Client: My target is MOB kinase activator-like 2 from Aphididae, possibly just one domain of it: MGKGRKTKDKESLCSDDNKLYLEEAVLEKKLPDIDLRILVEIPNGIDFNEWLASHTISIFDNTNLIYGTISEFCTISGCPDMVGPNYRSYLWFDEKGKKSRVAAPLYIDYVMTYVQKTINDETIFPTKYANEFPVGFEVVVRKILRLLFHVIAHLYHSHFRELVLLNLHSHLNCVFAHLSVFNHRYQLIELRETEILQDLVVALKILGNDGETTADDESSDEYKGVINKEPTMSYADPPINMFPNPSPTNTQTLATHIDNF

My starting minibinder is: MSELERELEELIAEIEEVEARLEAVYEAAARSGGEAEKAANAKKLLSALRRGRAMLTLIQRMPALQSNSSNIRNARKMIREARQFLRSL

This is the structural model for those sequences.
Amino acid sequence: MGKGRKTKDKESLCSDDNKLYLEEAVLEKKLPDIDLRILVEIPNGIDFNEWLASHTISIFDNTNLIYGTISEFCTISGCPDMVGPNYRSYLWFDEKGKKSRVAAPLYIDYVMTYVQKTINDETIFPTKYANEFPVGFEVVVRKILRLLFHVIAHLYHSHFRELVLLNLHSHLNCVFAHLSVFNHRYQLIELRETEILQDLVVALKILGNDGETTADDESSDEYKGVINKEPTMSYADPPINMFPNPSPTNTQTLATHIDNF
Amino acid sequence: MSELERELEELIAEIEEVEARLEAVYEAAARSGGEAEKAANAKKLLSALRRGRAMLTLIQRMPALQSNSSNIRNARKMIREARQFLRSL
């Protein structure tokens, strides 16, 4: 008896999917007023792997600093899963490749520990002169940046309010802009990973509205930007295995080693 | 404003000057054939300076992204070491 009684409750109501990081009040222009693509153009004489290393270290150091400031708000009970925008879940892959769900603070600790250890490994990130980067260095960079993207995504999704209160949201936007323009220039993170924050890329004008606002008042001169291959999005994707399996080939010795997960 | 910005600009220019001198030493030593240690030392210092210049360039282009003091100290240290090497020639 007593069961049917429900004075609900519309309280909760559904969680609010409002993306605080897209609200106009917090989108005040906090990024430098420069063409961010210049940030990632490699200077004369610099080796590409040195350039990759420098950007990777910078993105890590800043992400780690920001997380460290709000880490007391990222708790196992408050963040029992590692989740980013649109409720994208991230699973941790251990060194045997086994997936597991871990709470966000554990996930982030694993990421930061892995990245710090890797950056400190002289055989991977050489600091001693004349040591060369390993053959698969770019693959290591791609893994690091993907994991750091997961952390940044979680900060936007779950802790943006605290970042605003601590006045760190503009710093997070700068780190995100750095990672986004770096990835755009060098194609280091798969689109499927970054699409969940594409709305923020647009809102912050990270790639400039040049491409879009050019609605093409394109002058006669160059036929630019016409690759406006508009995507007639077809909706039916077959589910695919994330790994292209290279039944063939070769070179992937390196790729397979990447994941210490 | 520009105290940091001017310091970075001056440091980067100084690094580029020292790099050019180290490149000349490396090329001359590599041509000589009997100076492998000099060529190796020049190349080591050149790599360190280029790494430092990469980091300082990043900070110069977007200062909000980084604490600057350790990178600047490291760059000055590498410049001193490179100049000491060049003087020893």

What does the site look like?

Consultant: The binder's second helix and the following loop lie across it. At one end, binder L58, M62 and L65 meet a largely hydrophobic patch including target L36, L39, C174, V175 and H178. The middle crosses target I46, E50, W51 and S54, and the other end reaches target Y129. All structures and outcomes here are computed rather than measured, so real binding may differ.

Client: Is L to T at position 65 tolerated without loss of affinity?

Consultant: No, predicted affinity drops. In the binder's loop, L65 rests against target C174, V175 and H178, and its backbone hydrogen-bonds to target N62. The variant cannot be placed reliably, but threonine is probably too short and polar for that patch. The starting design remains the incumbent, our best so far.

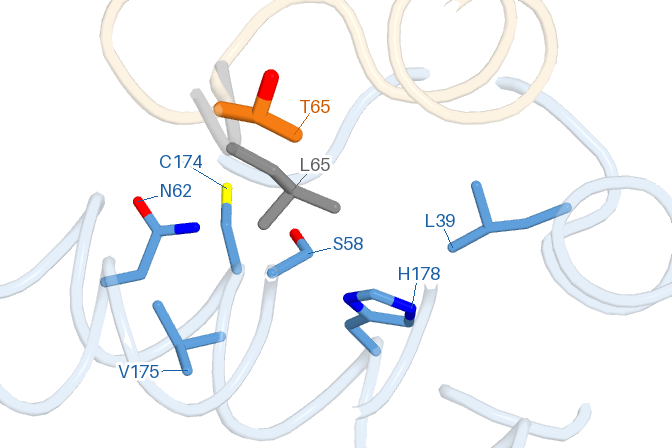
L to T at position 65, overlaid on the earlier pose near target C174, V175 and H178, with the old side chain gray, the new one orange and target residues blue. Each close-up shows one of several predicted models, with close polar atoms joined by dashes; the description keeps to bonds found in a majority of the models.

Client: Might a design with M to E at position 55 and R to G at position 61 bind more poorly?

Consultant: Yes, far poorer binding is expected. In the second helix, M55 touches target S54, while R61 lies against target I38 and L39 and hydrogen-bonds to the backbone of I38 and E41. No dependable pose emerges with both replaced. Burying a charge or losing arginine's reach could each hurt, and this design cannot separate them.

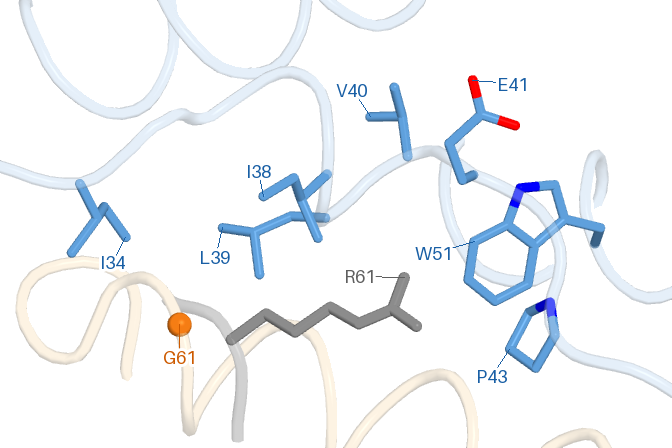
R to G at position 61, with target I38, L39 and E41.

Client: Is A to G at position 48 together with A to E at position 64 beneficial, detrimental or neutral?

Consultant: Beneficial, by prediction, and both mutations carry forward. In the second helix, glycine gives up most of alanine's contact with target Y129, while neighboring binder S47 gains a hydrogen bond to that tyrosine's backbone. In the loop, A64 only grazes target H171 and C174, whereas the longer glutamate reaches target P32. Neither mutation can take sole credit here.

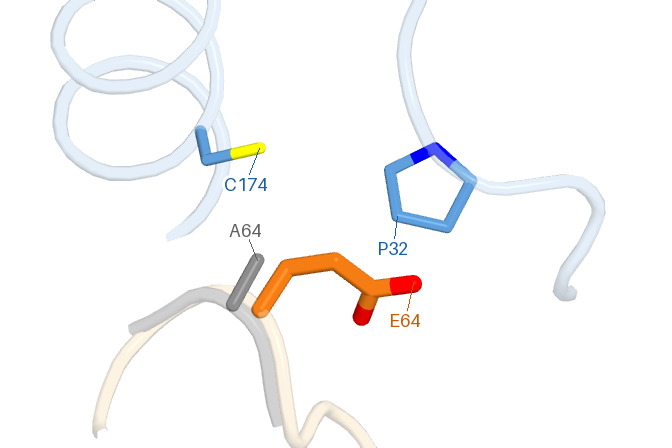
A to E at position 64, with target P32 and C174.

Client: Rank R to S at position 51 against the incumbent. Which binds more strongly?

Consultant: The variant is predicted to be stronger and becomes the incumbent. R51, in the second helix, forms a salt bridge with target E50 and a hydrogen bond to the backbone of target P126. Serine instead touches target I46 and hydrogen-bonds to target S54, and the binder adopts a different pose. A small side chain may let the helix settle well enough to outweigh the lost salt bridge.

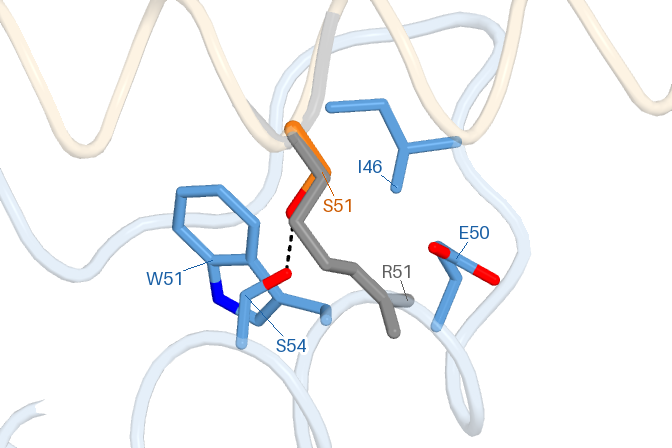
R to S at position 51, with the old binder overlaid on the new pose near target I46, E50 and S54.

Client: I'm worried M to F at position 62 might wreck binding. Should I be?

Consultant: No, modelled binding is about the same, so the incumbent stays. Both side chains reach from the loop to target P32, L36 and C174, and phenylalanine adds I34. Binder L65 and S67 gain backbone hydrogen bonds to target N62, while binder E64 loses target S170. The patch seems to accept either large hydrophobic residue.

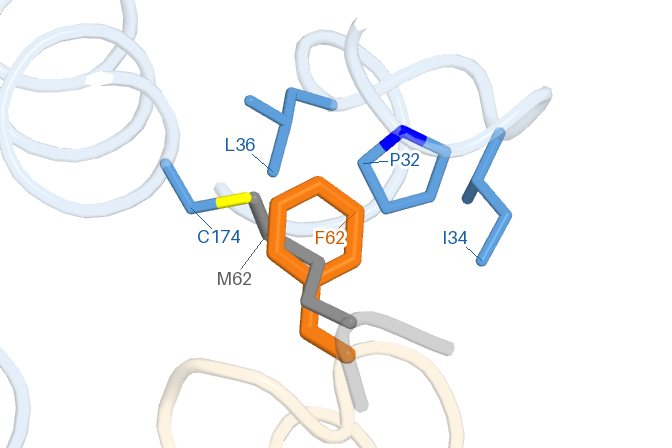
M to F at position 62, with target P32, I34, L36 and C174.

Client: Where does S to T at position 67 land relative to the incumbent?

Consultant: On par in the predictions, so it is not kept. This loop serine just brushes target L65 and H171, while threonine sits against target D61. Binder L65 gains contacts with target N62 and H178, but binder R61 loses target I34. Those changes may simply cancel.

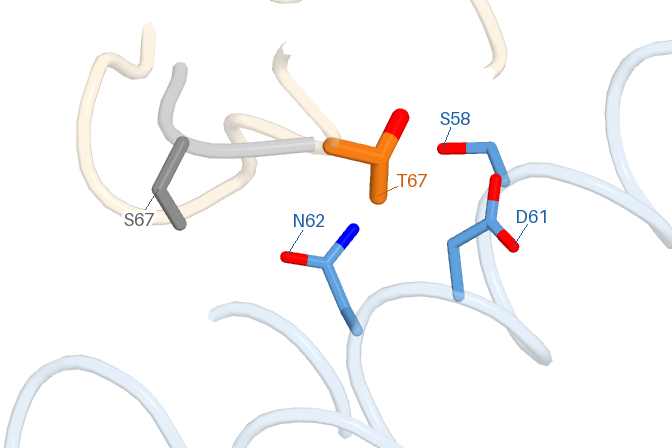
S to T at position 67, with the old binder overlaid on the new pose near target S58, D61 and N62.

Client: Can the incumbent take E to A at position 64 without losing affinity?

Consultant: No, predicted affinity falls sharply. In the incumbent's pose, E64 lies along target S170, H171 and C174, with a backbone hydrogen bond to H171. Alanine keeps only C174, the binder shifts, and its distant K44 loses a hydrogen bond to target Y129. Since binder G48 is still present, the glutamate matters in its own right here, perhaps by steadying the loop.

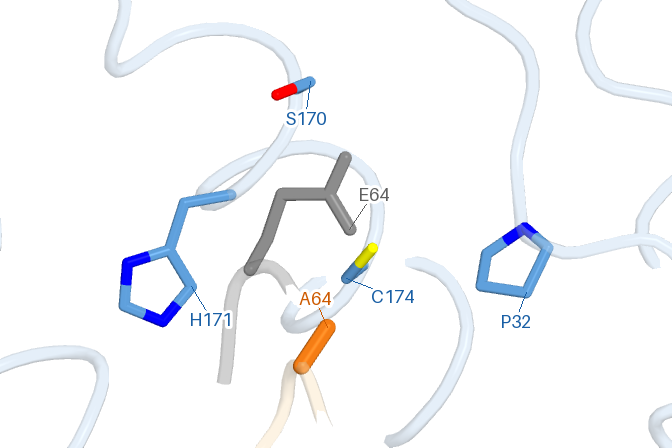
E to A at position 64, with target S170, H171 and C174.

Client: Would you expect poorer binding from R to N at position 50?

Consultant: Yes, much poorer binding is expected. Both residues touch target I46 from the second helix, but the pose shifts: binder M55 gains target S58, and binder E64 loses target S170. These contacts do not readily explain so large a drop.

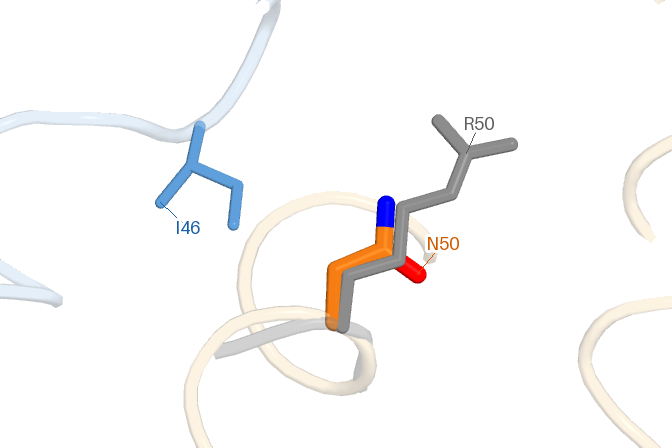
R to N at position 50, with the old binder overlaid on the new pose near target I46.

Client: Choose one label for E to A at position 81: beneficial, detrimental or neutral.

Consultant: Neutral, as computed, and the incumbent stands. From the third helix, E81 leans on target K128 and Y129 and hydrogen-bonds to the latter's backbone. Alanine hardly reaches Y129, which suggests that these interactions contribute little overall.

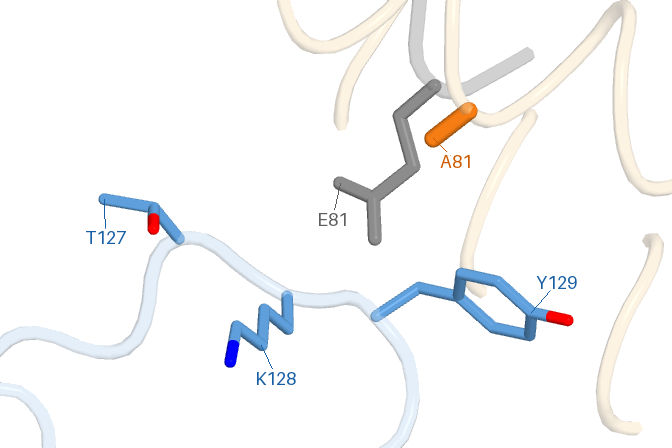
E to A at position 81, with target T127, K128 and Y129.

Client: Which binds more strongly, the incumbent or a design with E to M at position 64?

Consultant: The incumbent, by a wide predicted margin. Methionine keeps contact with target S170 and C174 and the backbone hydrogen bond to H171, but no longer packs against that histidine. Glutamate's polar end may suit this spot better, though the contact change is small for such a loss.

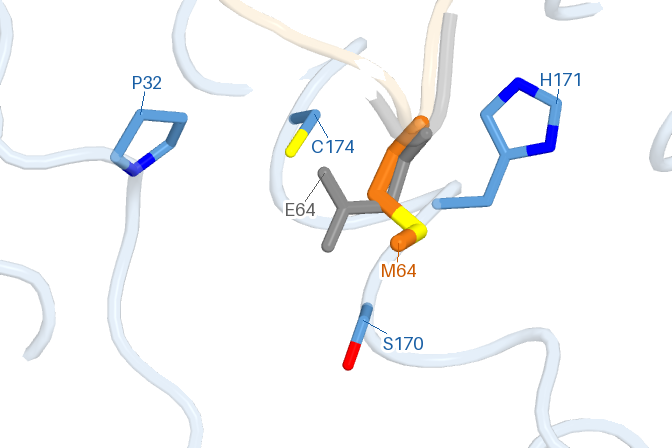
E to M at position 64, with target S170, H171 and C174.

Client: Should I worry about combining K to V at position 44 with E to K at position 81?

Consultant: Yes, binding is predicted to worsen greatly. K44, in the second helix, forms a salt bridge with target E132, and both it and binder E81 touch target Y129 and hydrogen-bond to its backbone. The variant has no trustworthy pose. As alanine is tolerated at 81, losing that glutamate is an unlikely cause. Losing K44 or placing a positive charge beside target K128 could be responsible.

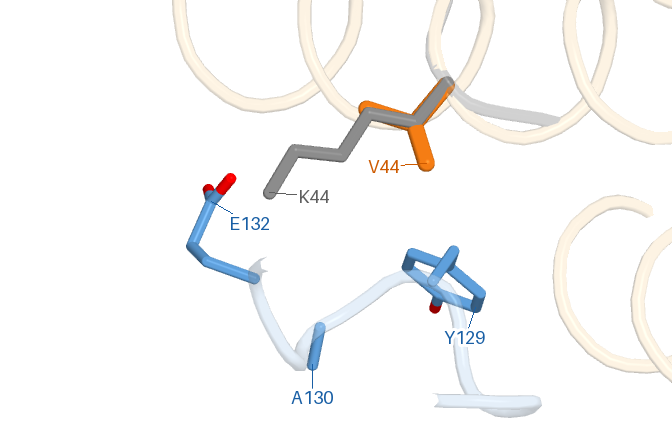
K to V at position 44, overlaid on the earlier pose near target Y129 and E132.

Client: Where does F to N at position 85 fall against the incumbent?

Consultant: Far below it in the predictions. F85, in the third helix, presses against target Y129, whereas asparagine makes no lasting contact. The binder shifts, gaining some contacts around the middle of the site, but its N41 and K44 lose interactions with target Y129. The aromatic ring probably helps anchor this end.

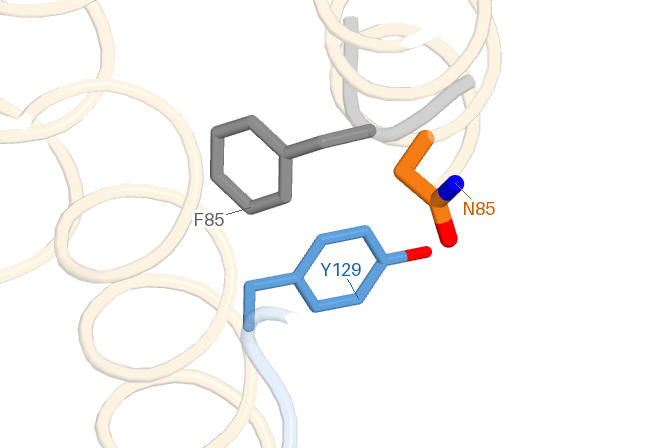
F to N at position 85, with target Y129.

Client: Is M to R at position 78 tolerated without loss of affinity?

Consultant: Yes, and predicted affinity even improves, making this the incumbent. From the third helix, methionine scarcely meets target E50, while arginine forms a salt bridge with it. That plausibly replaces the partner E50 has in the starting design, binder R51. Binder S67 also gains hydrogen bonds to target D61 and N62, though binder E64 loses target S170.

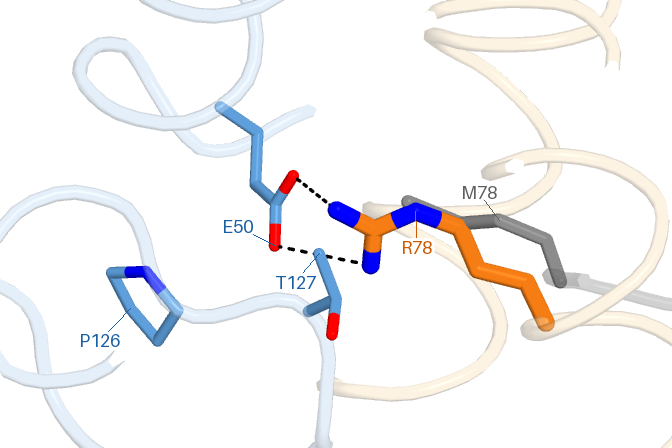
M to R at position 78, with target E50, P126 and T127.

Client: Might S to Y at position 51 plus L to V at position 65 weaken binding?

Consultant: Yes, far weaker binding is expected. Binder S51 fits among target I46, E50 and S54, but tyrosine ends up by target I34, L36, C174 and H178 in a different pose. Binder L65 touches target N62, C174 and V175, while valine finds no stable partner. Crowding at 51 and lost reach at 65 both fit earlier designs, but their shares are unknown.

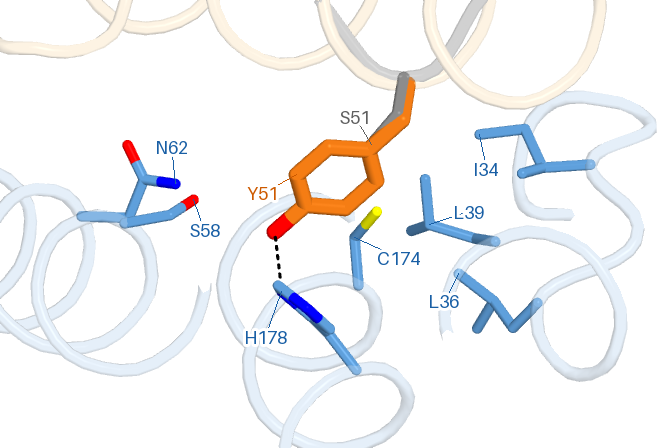
S to Y at position 51, with the old binder overlaid on the new pose near target I34, L36, C174 and H178.

Client: Would you call E to W at position 64 beneficial, detrimental or neutral?

Consultant: Neutral, by prediction, so glutamate stays. E64 now touches target H171 and C174. Tryptophan spreads over target P32, L36, L39 and C174, with a backbone hydrogen bond to H171. That broader packing may offset losses elsewhere, including the salt bridge from binder K44 to target E132. A negative charge is apparently not essential at 64.

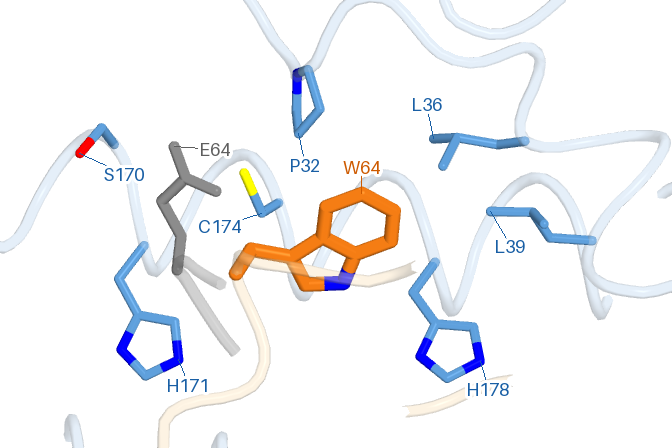
E to W at position 64, with target P32, L36, L39, H171 and C174.

Client: Rank M to E at position 55, by itself, against the incumbent.

Consultant: The incumbent is predicted to bind far more strongly. Binder M55 nestles against target S54 and H55, while glutamate only skims those residues and target S58 and H178. It probably loses packing and pays to shed water without gaining a salt bridge. This could account for its earlier pairing with the mutation at 61, leaving that glycine's effect unresolved.

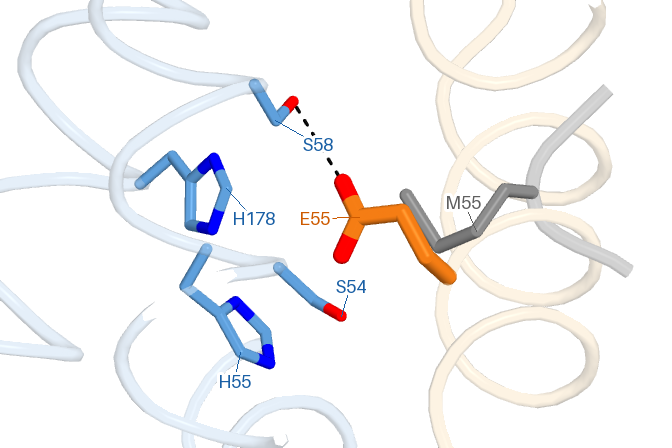
M to E at position 55, with target S54, H55, S58 and H178.

Client: Which design is best overall?

Consultant: The one combining A to G at position 48, R to S at position 51, A to E at position 64 and M to R at position 78. It is predicted to be far better than the start, with a confidently modelled interface: MSELERELEELIAEIEEVEARLEAVYEAAARSGGEAEKAANAKKLLSGLRSGRAMLTLIQRMPELQSNSSNIRNARKRIREARQFLRSL

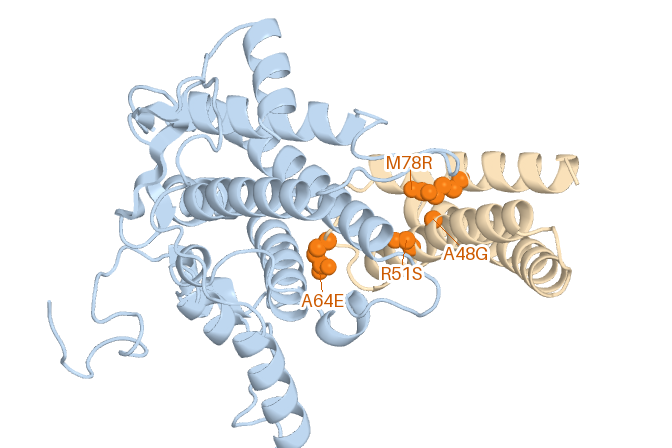
The final complex, with the target pale blue, the binder pale orange and side chains that differ from the start as orange spheres.

Client: So what does this target want from a binder?

Consultant: In the middle, the predictions favor a small polar serine at 51 facing target S54, methionine at 55, arginine at 50 beside target I46, and arginine at 78 pairing with target E50. At the hydrophobic end, they favor leucine at 65, methionine or phenylalanine at 62, and glutamate or tryptophan at 64. Binder L58 sits there too, but is untested. Around target Y129, they favor an aromatic ring at 85 and, less certainly, lysine at 44. Threonine at 67 and alanine at 81 appear tolerated.

The predictions argue against glutamate at 55, asparagine at 50 or 85, alanine or methionine at 64, threonine at 65, and probably bulky residues at 51.